Substitutions in a minibinder against a HicB-like antitoxin domain protein

The target is the HicB-like antitoxin of toxin-antitoxin system domain-containing protein from the Terrabacteria group.

Target sequence: MTADERGHYSMVIEWEPQDRIFVVTVPELPGCRSHGETYEEALRQGREVIDLWLDAARDWGTPIPPPRYFDLGDDRAHTLSTPGAAPVGVQ

Starting binder sequence: MASKKSRKSRRYSESAIFFFEPIENFIERLAEEKKDMPEEEVKEIVEEEKKTRERHAKRMLEFLYESERKEFEEEVREFLEELEALANR

All structures and binding outcomes here are computed predictions, not measurements.

1. The p.Phe63Asp candidate has lower predicted affinity than the baseline, the best design so far and initially the starting binder. An acid replaces an aromatic ring in binder helix 2. Neither design is placed reliably on the target, so contacts cannot explain the loss.

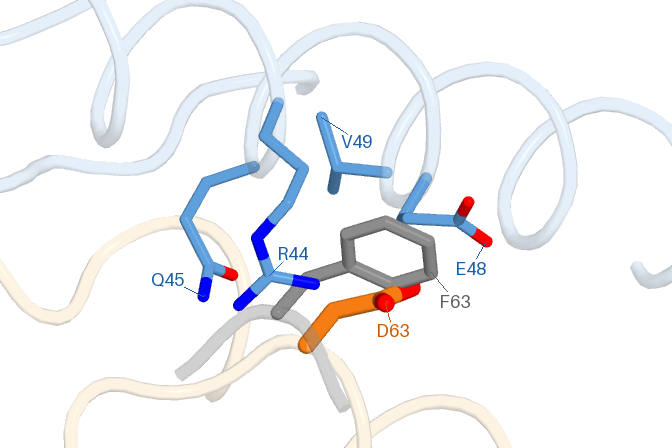
Close-up of p.Phe63Asp, with the old binder laid onto the new pose, the old side chain gray, the new one orange, and target Arg44, Gln45, Glu48 and Val49 blue. The close-ups each come from a single predicted structure, whose polar contacts are dashed; the text goes by what most predictions agree on, which may be fewer bonds.

2. With p.Phe19Ile in place, predicted binding stays about level. This helix 1 position loses its ring but remains hydrophobic. The binding mode is uncertain in both designs, and the baseline keeps Phe19.

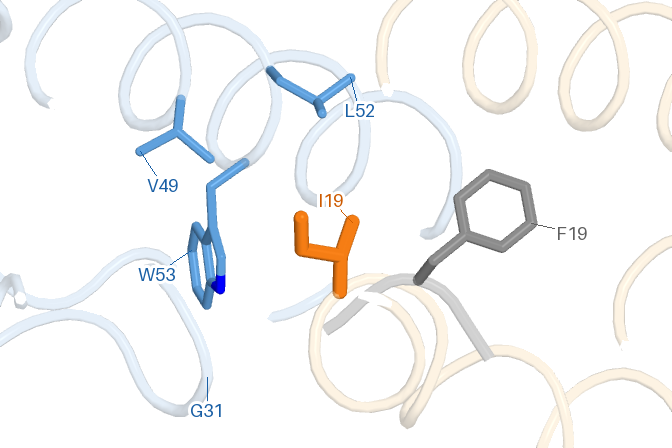
p.Phe19Ile near target Gly31, Val49, Leu52 and Trp53, with the old binder superposed on the new pose.

3. The substitution p.Leu64Asn makes predicted binding weaker. A hydrophobic loop residue becomes a polar amide, but neither model is dependable enough to show why this matters. Leu64 stays.

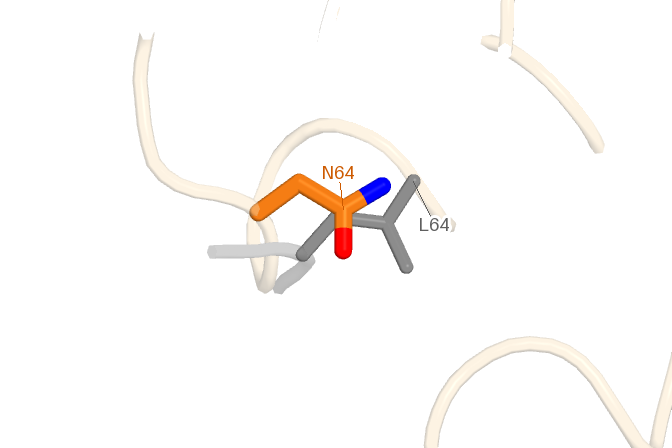
p.Leu64Asn, with the old binder superposed and no target residue near enough to draw.

4. If p.Pro22Glu + p.Glu68Asn is introduced, binding is expected to be poorer. Helix 1 gains a negative charge and helix 3 loses one. Placement remains uncertain, the effects cannot be separated, and neither substitution is kept.

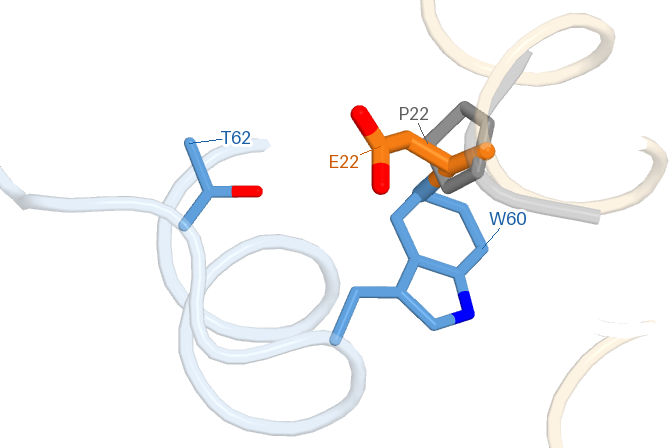
p.Pro22Glu near target Trp60 and Thr62, with the old binder superposed.

5. Given p.Pro22Asp, the binder is predicted to bind worse. An acid may be a poor replacement for the nonpolar proline ring, although there are no trustworthy contacts to confirm this. Pro22 stays.

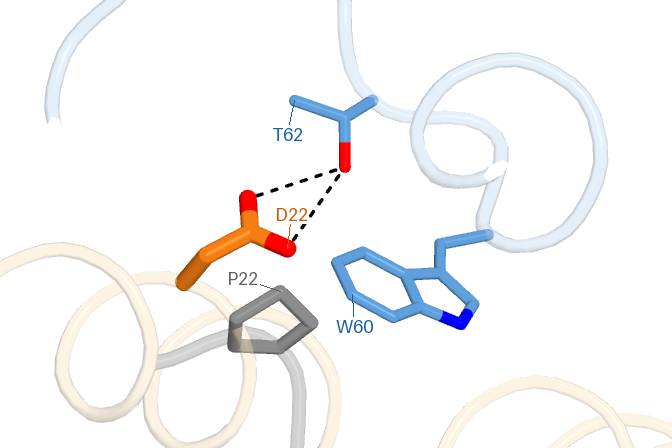
p.Pro22Asp with target Trp60 and Thr62.

6. For p.His56Asn, the computed result is a loss of binding relative to the baseline. A smaller amide replaces an imidazole in helix 2. Neither design docks convincingly, leaving the cause open, and His56 is retained.

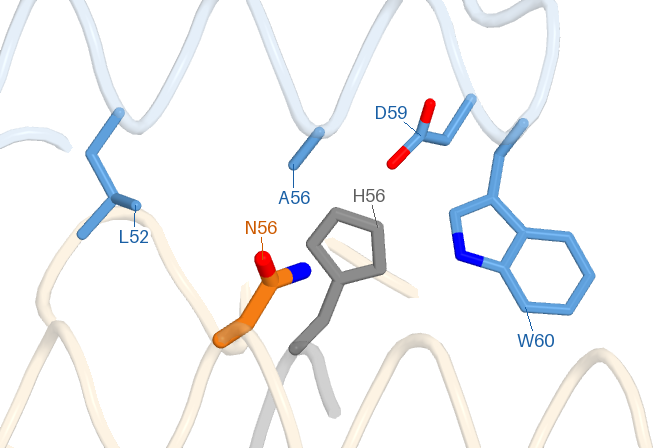
p.His56Asn with target Leu52, Ala56, Asp59 and Trp60.

7. The predicted affinity of the p.Arg59Ile candidate is lower than that of the baseline. Helix 2 trades a long, positive side chain for a branched hydrophobic one, again without a settled binding mode to interpret. The starting binder remains the baseline.

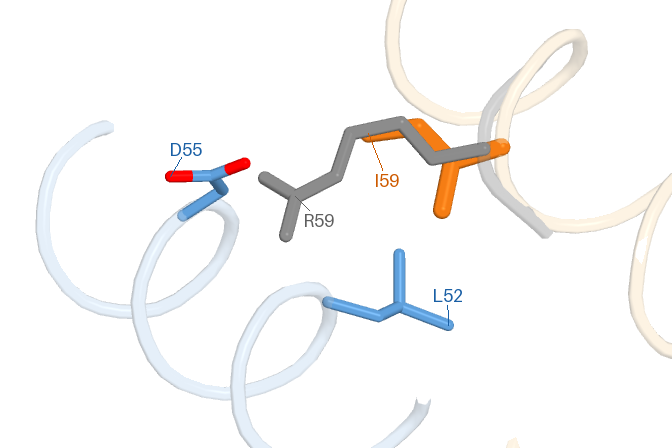
p.Arg59Ile near target Leu52 and Asp55, with the old binder superposed.

8. With p.Ser15Ala in place, predicted binding rises sharply. The binder now adopts a well-defined pose, in which Ala15 of helix 1 just grazes target Gly31 and Arg33. Such light contact hardly explains the gain; alanine may instead stabilize the helix or spare the interface a poorly satisfied hydroxyl. This candidate becomes the baseline.

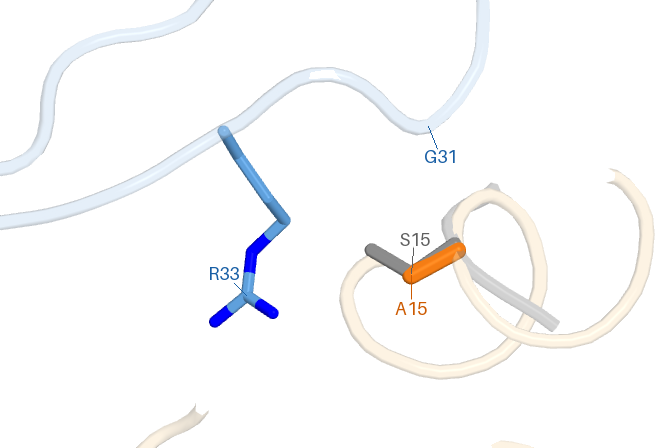
p.Ser15Ala with target Gly31 and Arg33.

9. The substitution p.Glu14Pro makes predicted binding much weaker. Binder Glu14 only brushes target Pro30 and Gly31, yet with proline the pose becomes uncertain again. Proline lacks a backbone amide hydrogen and plausibly distorts this part of helix 1. Glu14 stays.

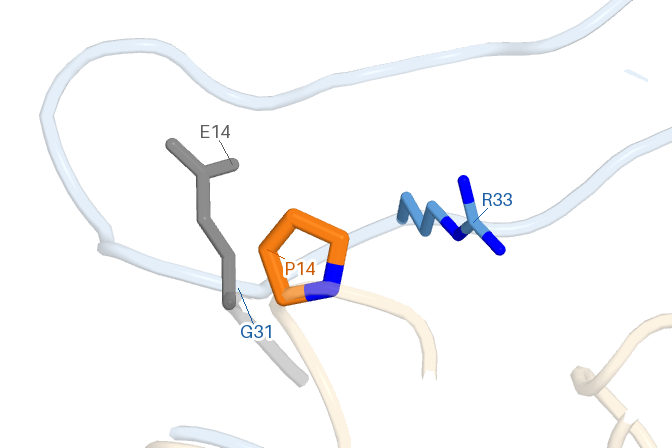
p.Glu14Pro with target Gly31 and Arg33.

10. If p.Ala15His is introduced, binding is expected to be poorer. Where alanine makes only light contact, histidine rests against target Gly31 and Arg33 and hydrogen-bonds to the Gly31 backbone. The added contacts do not explain the loss, though a bulky ring may hinder close seating of the helix. Ala15 stays.

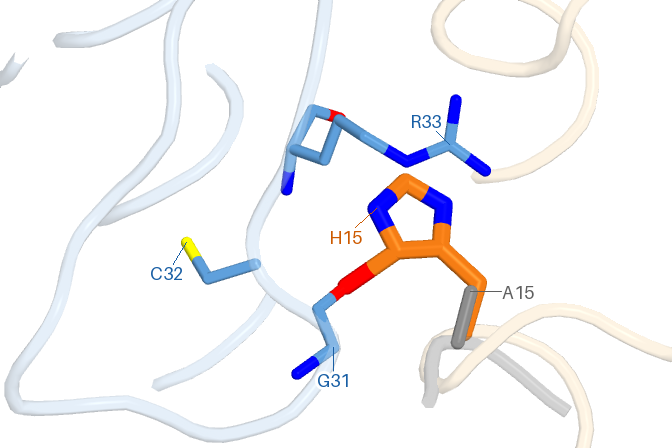
p.Ala15His with target Gly31, Cys32 and Arg33.

11. Given p.Phe63His, the binder is predicted to bind far better. Binder Phe63 lies against target Ser34, Gln45, Glu48, Val49 and Leu52, a partly polar site. Histidine preserves the packing with Ser34, Glu48 and Val49 and adds hydrogen bonds to Ser34 and Gln45. A polar ring probably suits this site by both filling it and pairing with its polar groups; the aspartate tried on the starting binder has no ring and could repel target Glu48. His63 joins the baseline.

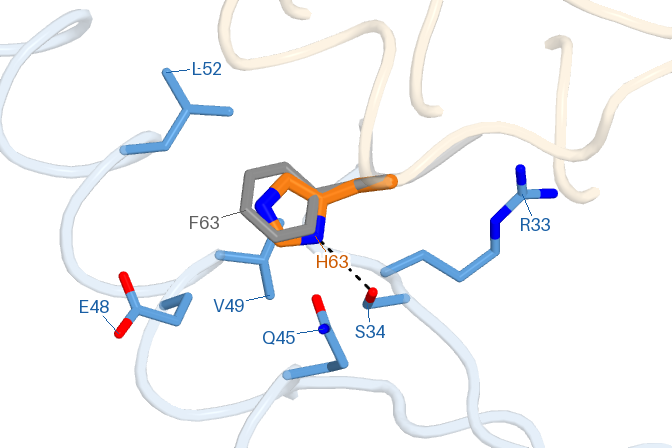
p.Phe63His with target Arg33, Ser34, Gln45, Glu48, Val49 and Leu52.

12. For p.Arg53Gln + p.Met60Ser, the computed result is a loss of binding. In helix 2, Arg53 packs against target Trp60 and Met60 against target Leu52, whereas their shorter replacements scarcely reach these partners. Binder Ile23, Glu49 and Thr52 gain contacts with target Trp60, but binder Arg11 and Phe18 lose their packing with target Arg33 and Trp60, respectively. Poorer coverage of Leu52 may contribute, although neither substitution is isolated. Both are discarded.

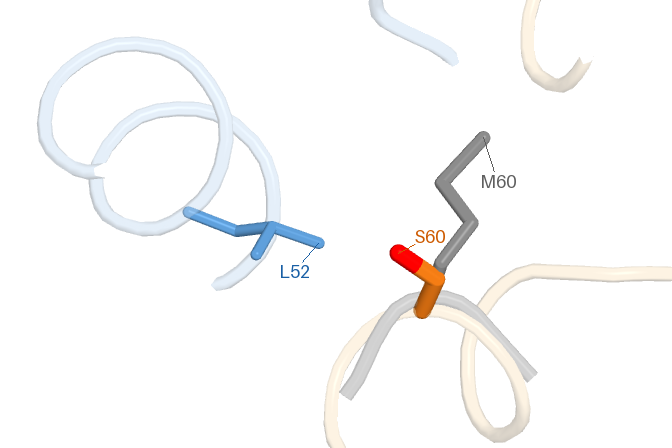
p.Met60Ser with target Leu52.

13. The p.Arg11Met + p.Arg53Thr candidate has higher predicted affinity than the baseline. In helix 1, Met11 keeps the packing against target Arg33 and adds a hydrogen bond to it through the binder backbone. Thr53 retains only a glancing contact with target Trp60, which also loses packing from binder Phe18. New salt bridges link binder Arg7 to target Glu14, and binder Lys8 to target Glu16 and Asp19. Removing a positive charge beside target Arg33 may help helix 1 settle, but the gain belongs to the pair, and both are carried forward.

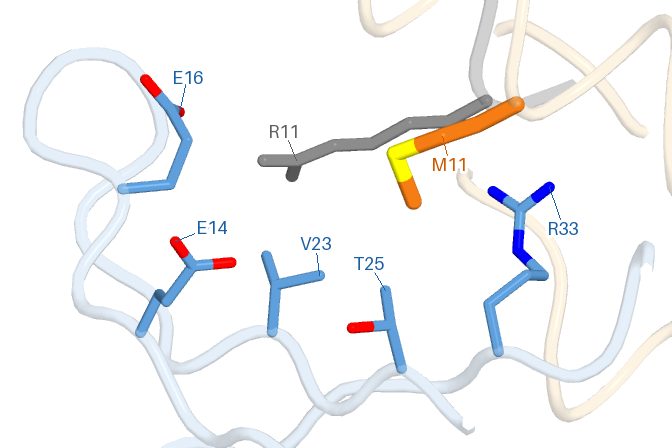
p.Arg11Met with target Glu14, Glu16, Val23, Thr25 and Arg33.

14. With p.Pro22Gly in place, predicted binding falls steeply. The proline ring sits against target Trp60, whereas glycine merely skims Trp60 and Thr62. Binder Ser13, Phe18 and Phe26 gain contacts with target Arg33, Thr62 and Trp60, respectively, but the salt bridges to target Glu14 and Glu16 disappear. Together with the acidic replacements, this suggests that the rigid, nonpolar ring matters for both packing and helix positioning. Pro22 stays.

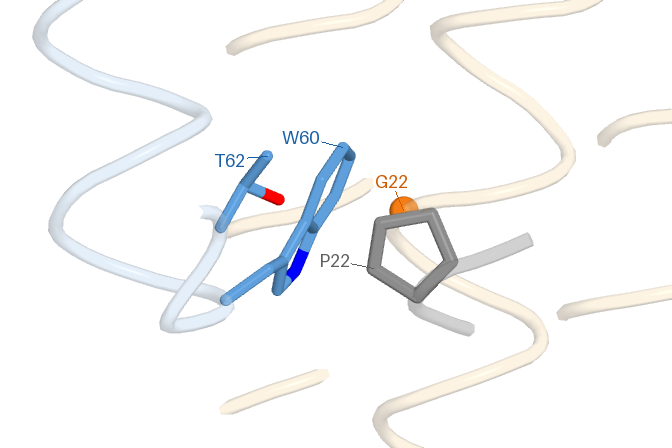
p.Pro22Gly with target Trp60 and Thr62.

15. The substitution p.Phe19Met makes predicted binding weaker. Both side chains pack against target Trp60, so the local contact does not explain the difference. Binder Phe18 gains packing with target Leu52 while the salt bridges to target Glu14 and Glu16 are lost. Flexible methionine may brace helix 1 less well than phenylalanine or the branched isoleucine tolerated in the starting binder. Phe19 stays.

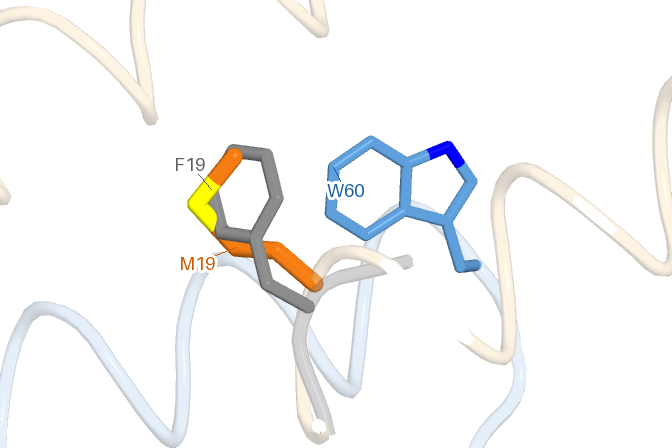
p.Phe19Met with target Trp60.

16. If p.Met60Arg is introduced, binding is expected to be much poorer. Arginine gives up the packing against target Leu52 and hydrogen-bonds to the backbone of target Gly31. Binder His63 and Tyr65 gain packing with target Leu52 and Arg33, respectively, but binder Lys8 releases target Glu16 and binder Met11 loses its backbone hydrogen bond. Consistent with the serine-containing candidate, this position appears to need a sizeable nonpolar side chain. Met60 stays.

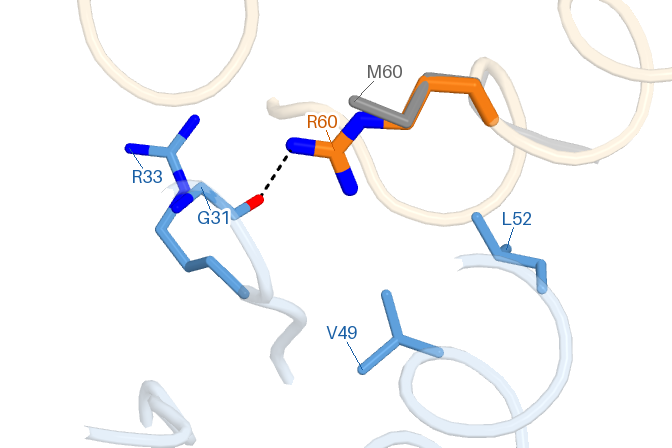
p.Met60Arg with target Gly31, Arg33, Val49 and Leu52.

17. Given p.Arg7Lys, the binder is predicted to bind about equally well. Binder Arg7 forms a salt bridge with target Glu14, whereas lysine finds no lasting partner. Binder Lys8 also loses target Glu16, and binder Ala15 no longer packs against target Gly31. These contacts therefore seem to contribute little, and broken salt bridges alone probably do not explain the preceding losses. Arg7 is retained.

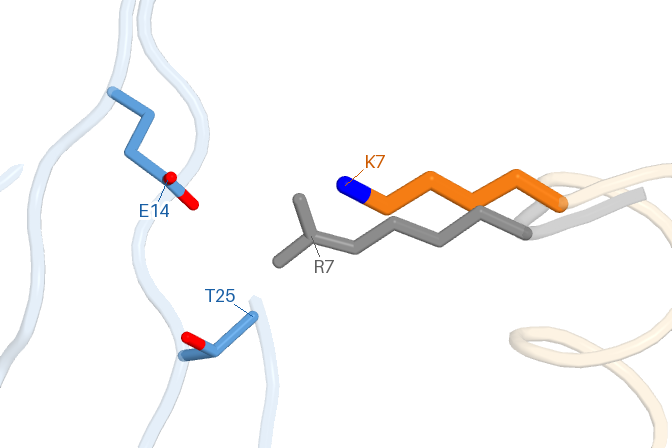
p.Arg7Lys with target Glu14 and Thr25.

The best design overall is candidate 13, carrying p.Arg11Met + p.Ser15Ala + p.Arg53Thr + p.Phe63His. It has a confidently modelled interface and far better predicted binding than the starting binder.

Final binder sequence: MASKKSRKSRMYSEAAIFFFEPIENFIERLAEEKKDMPEEEVKEIVEEEKKTTERHAKRMLEHLYESERKEFEEEVREFLEELEALANR

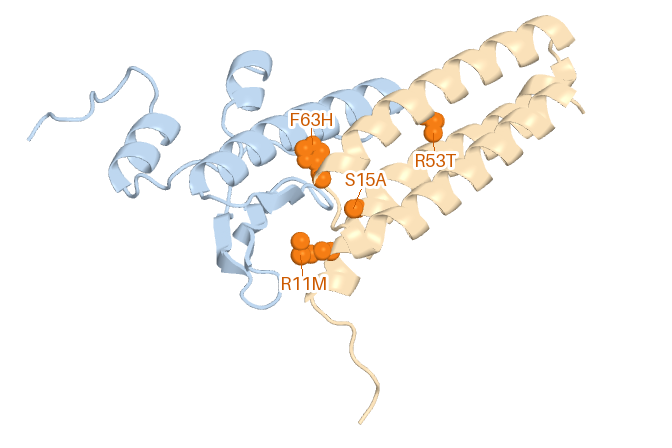
The final complex, with the target pale blue, the binder pale orange and side chains that differ from the start as orange spheres.

The predictions favor a binder that covers target Leu52 and Trp60 with nonpolar surface and satisfies the polar groups around them. Binder Phe19, Pro22 and Ile23 gather at target Trp60, while binder Phe18 meets target Trp53 and Ala56. Binder His56, Arg59 and Met60 cover target Leu52, with His56 also hydrogen-bonding to target Asp59 and Arg59 pairing with target Asp55.

They also favor a small, helix-forming residue at binder position 15, facing target Gly31, and a hydrogen-bonding ring at position 63, facing target Ser34 and Gln45. Uncharged Met11 beside target Arg33 is supported only in combination with Thr53, and the salt bridges to target Glu14 and Glu16 appear dispensable. On the binder, the predictions disfavor proline at 14, histidine at 15, methionine at 19, glycine or an acid at 22, asparagine at 56 or 64, isoleucine at 59, a charged residue such as arginine at 60, and aspartate at 63.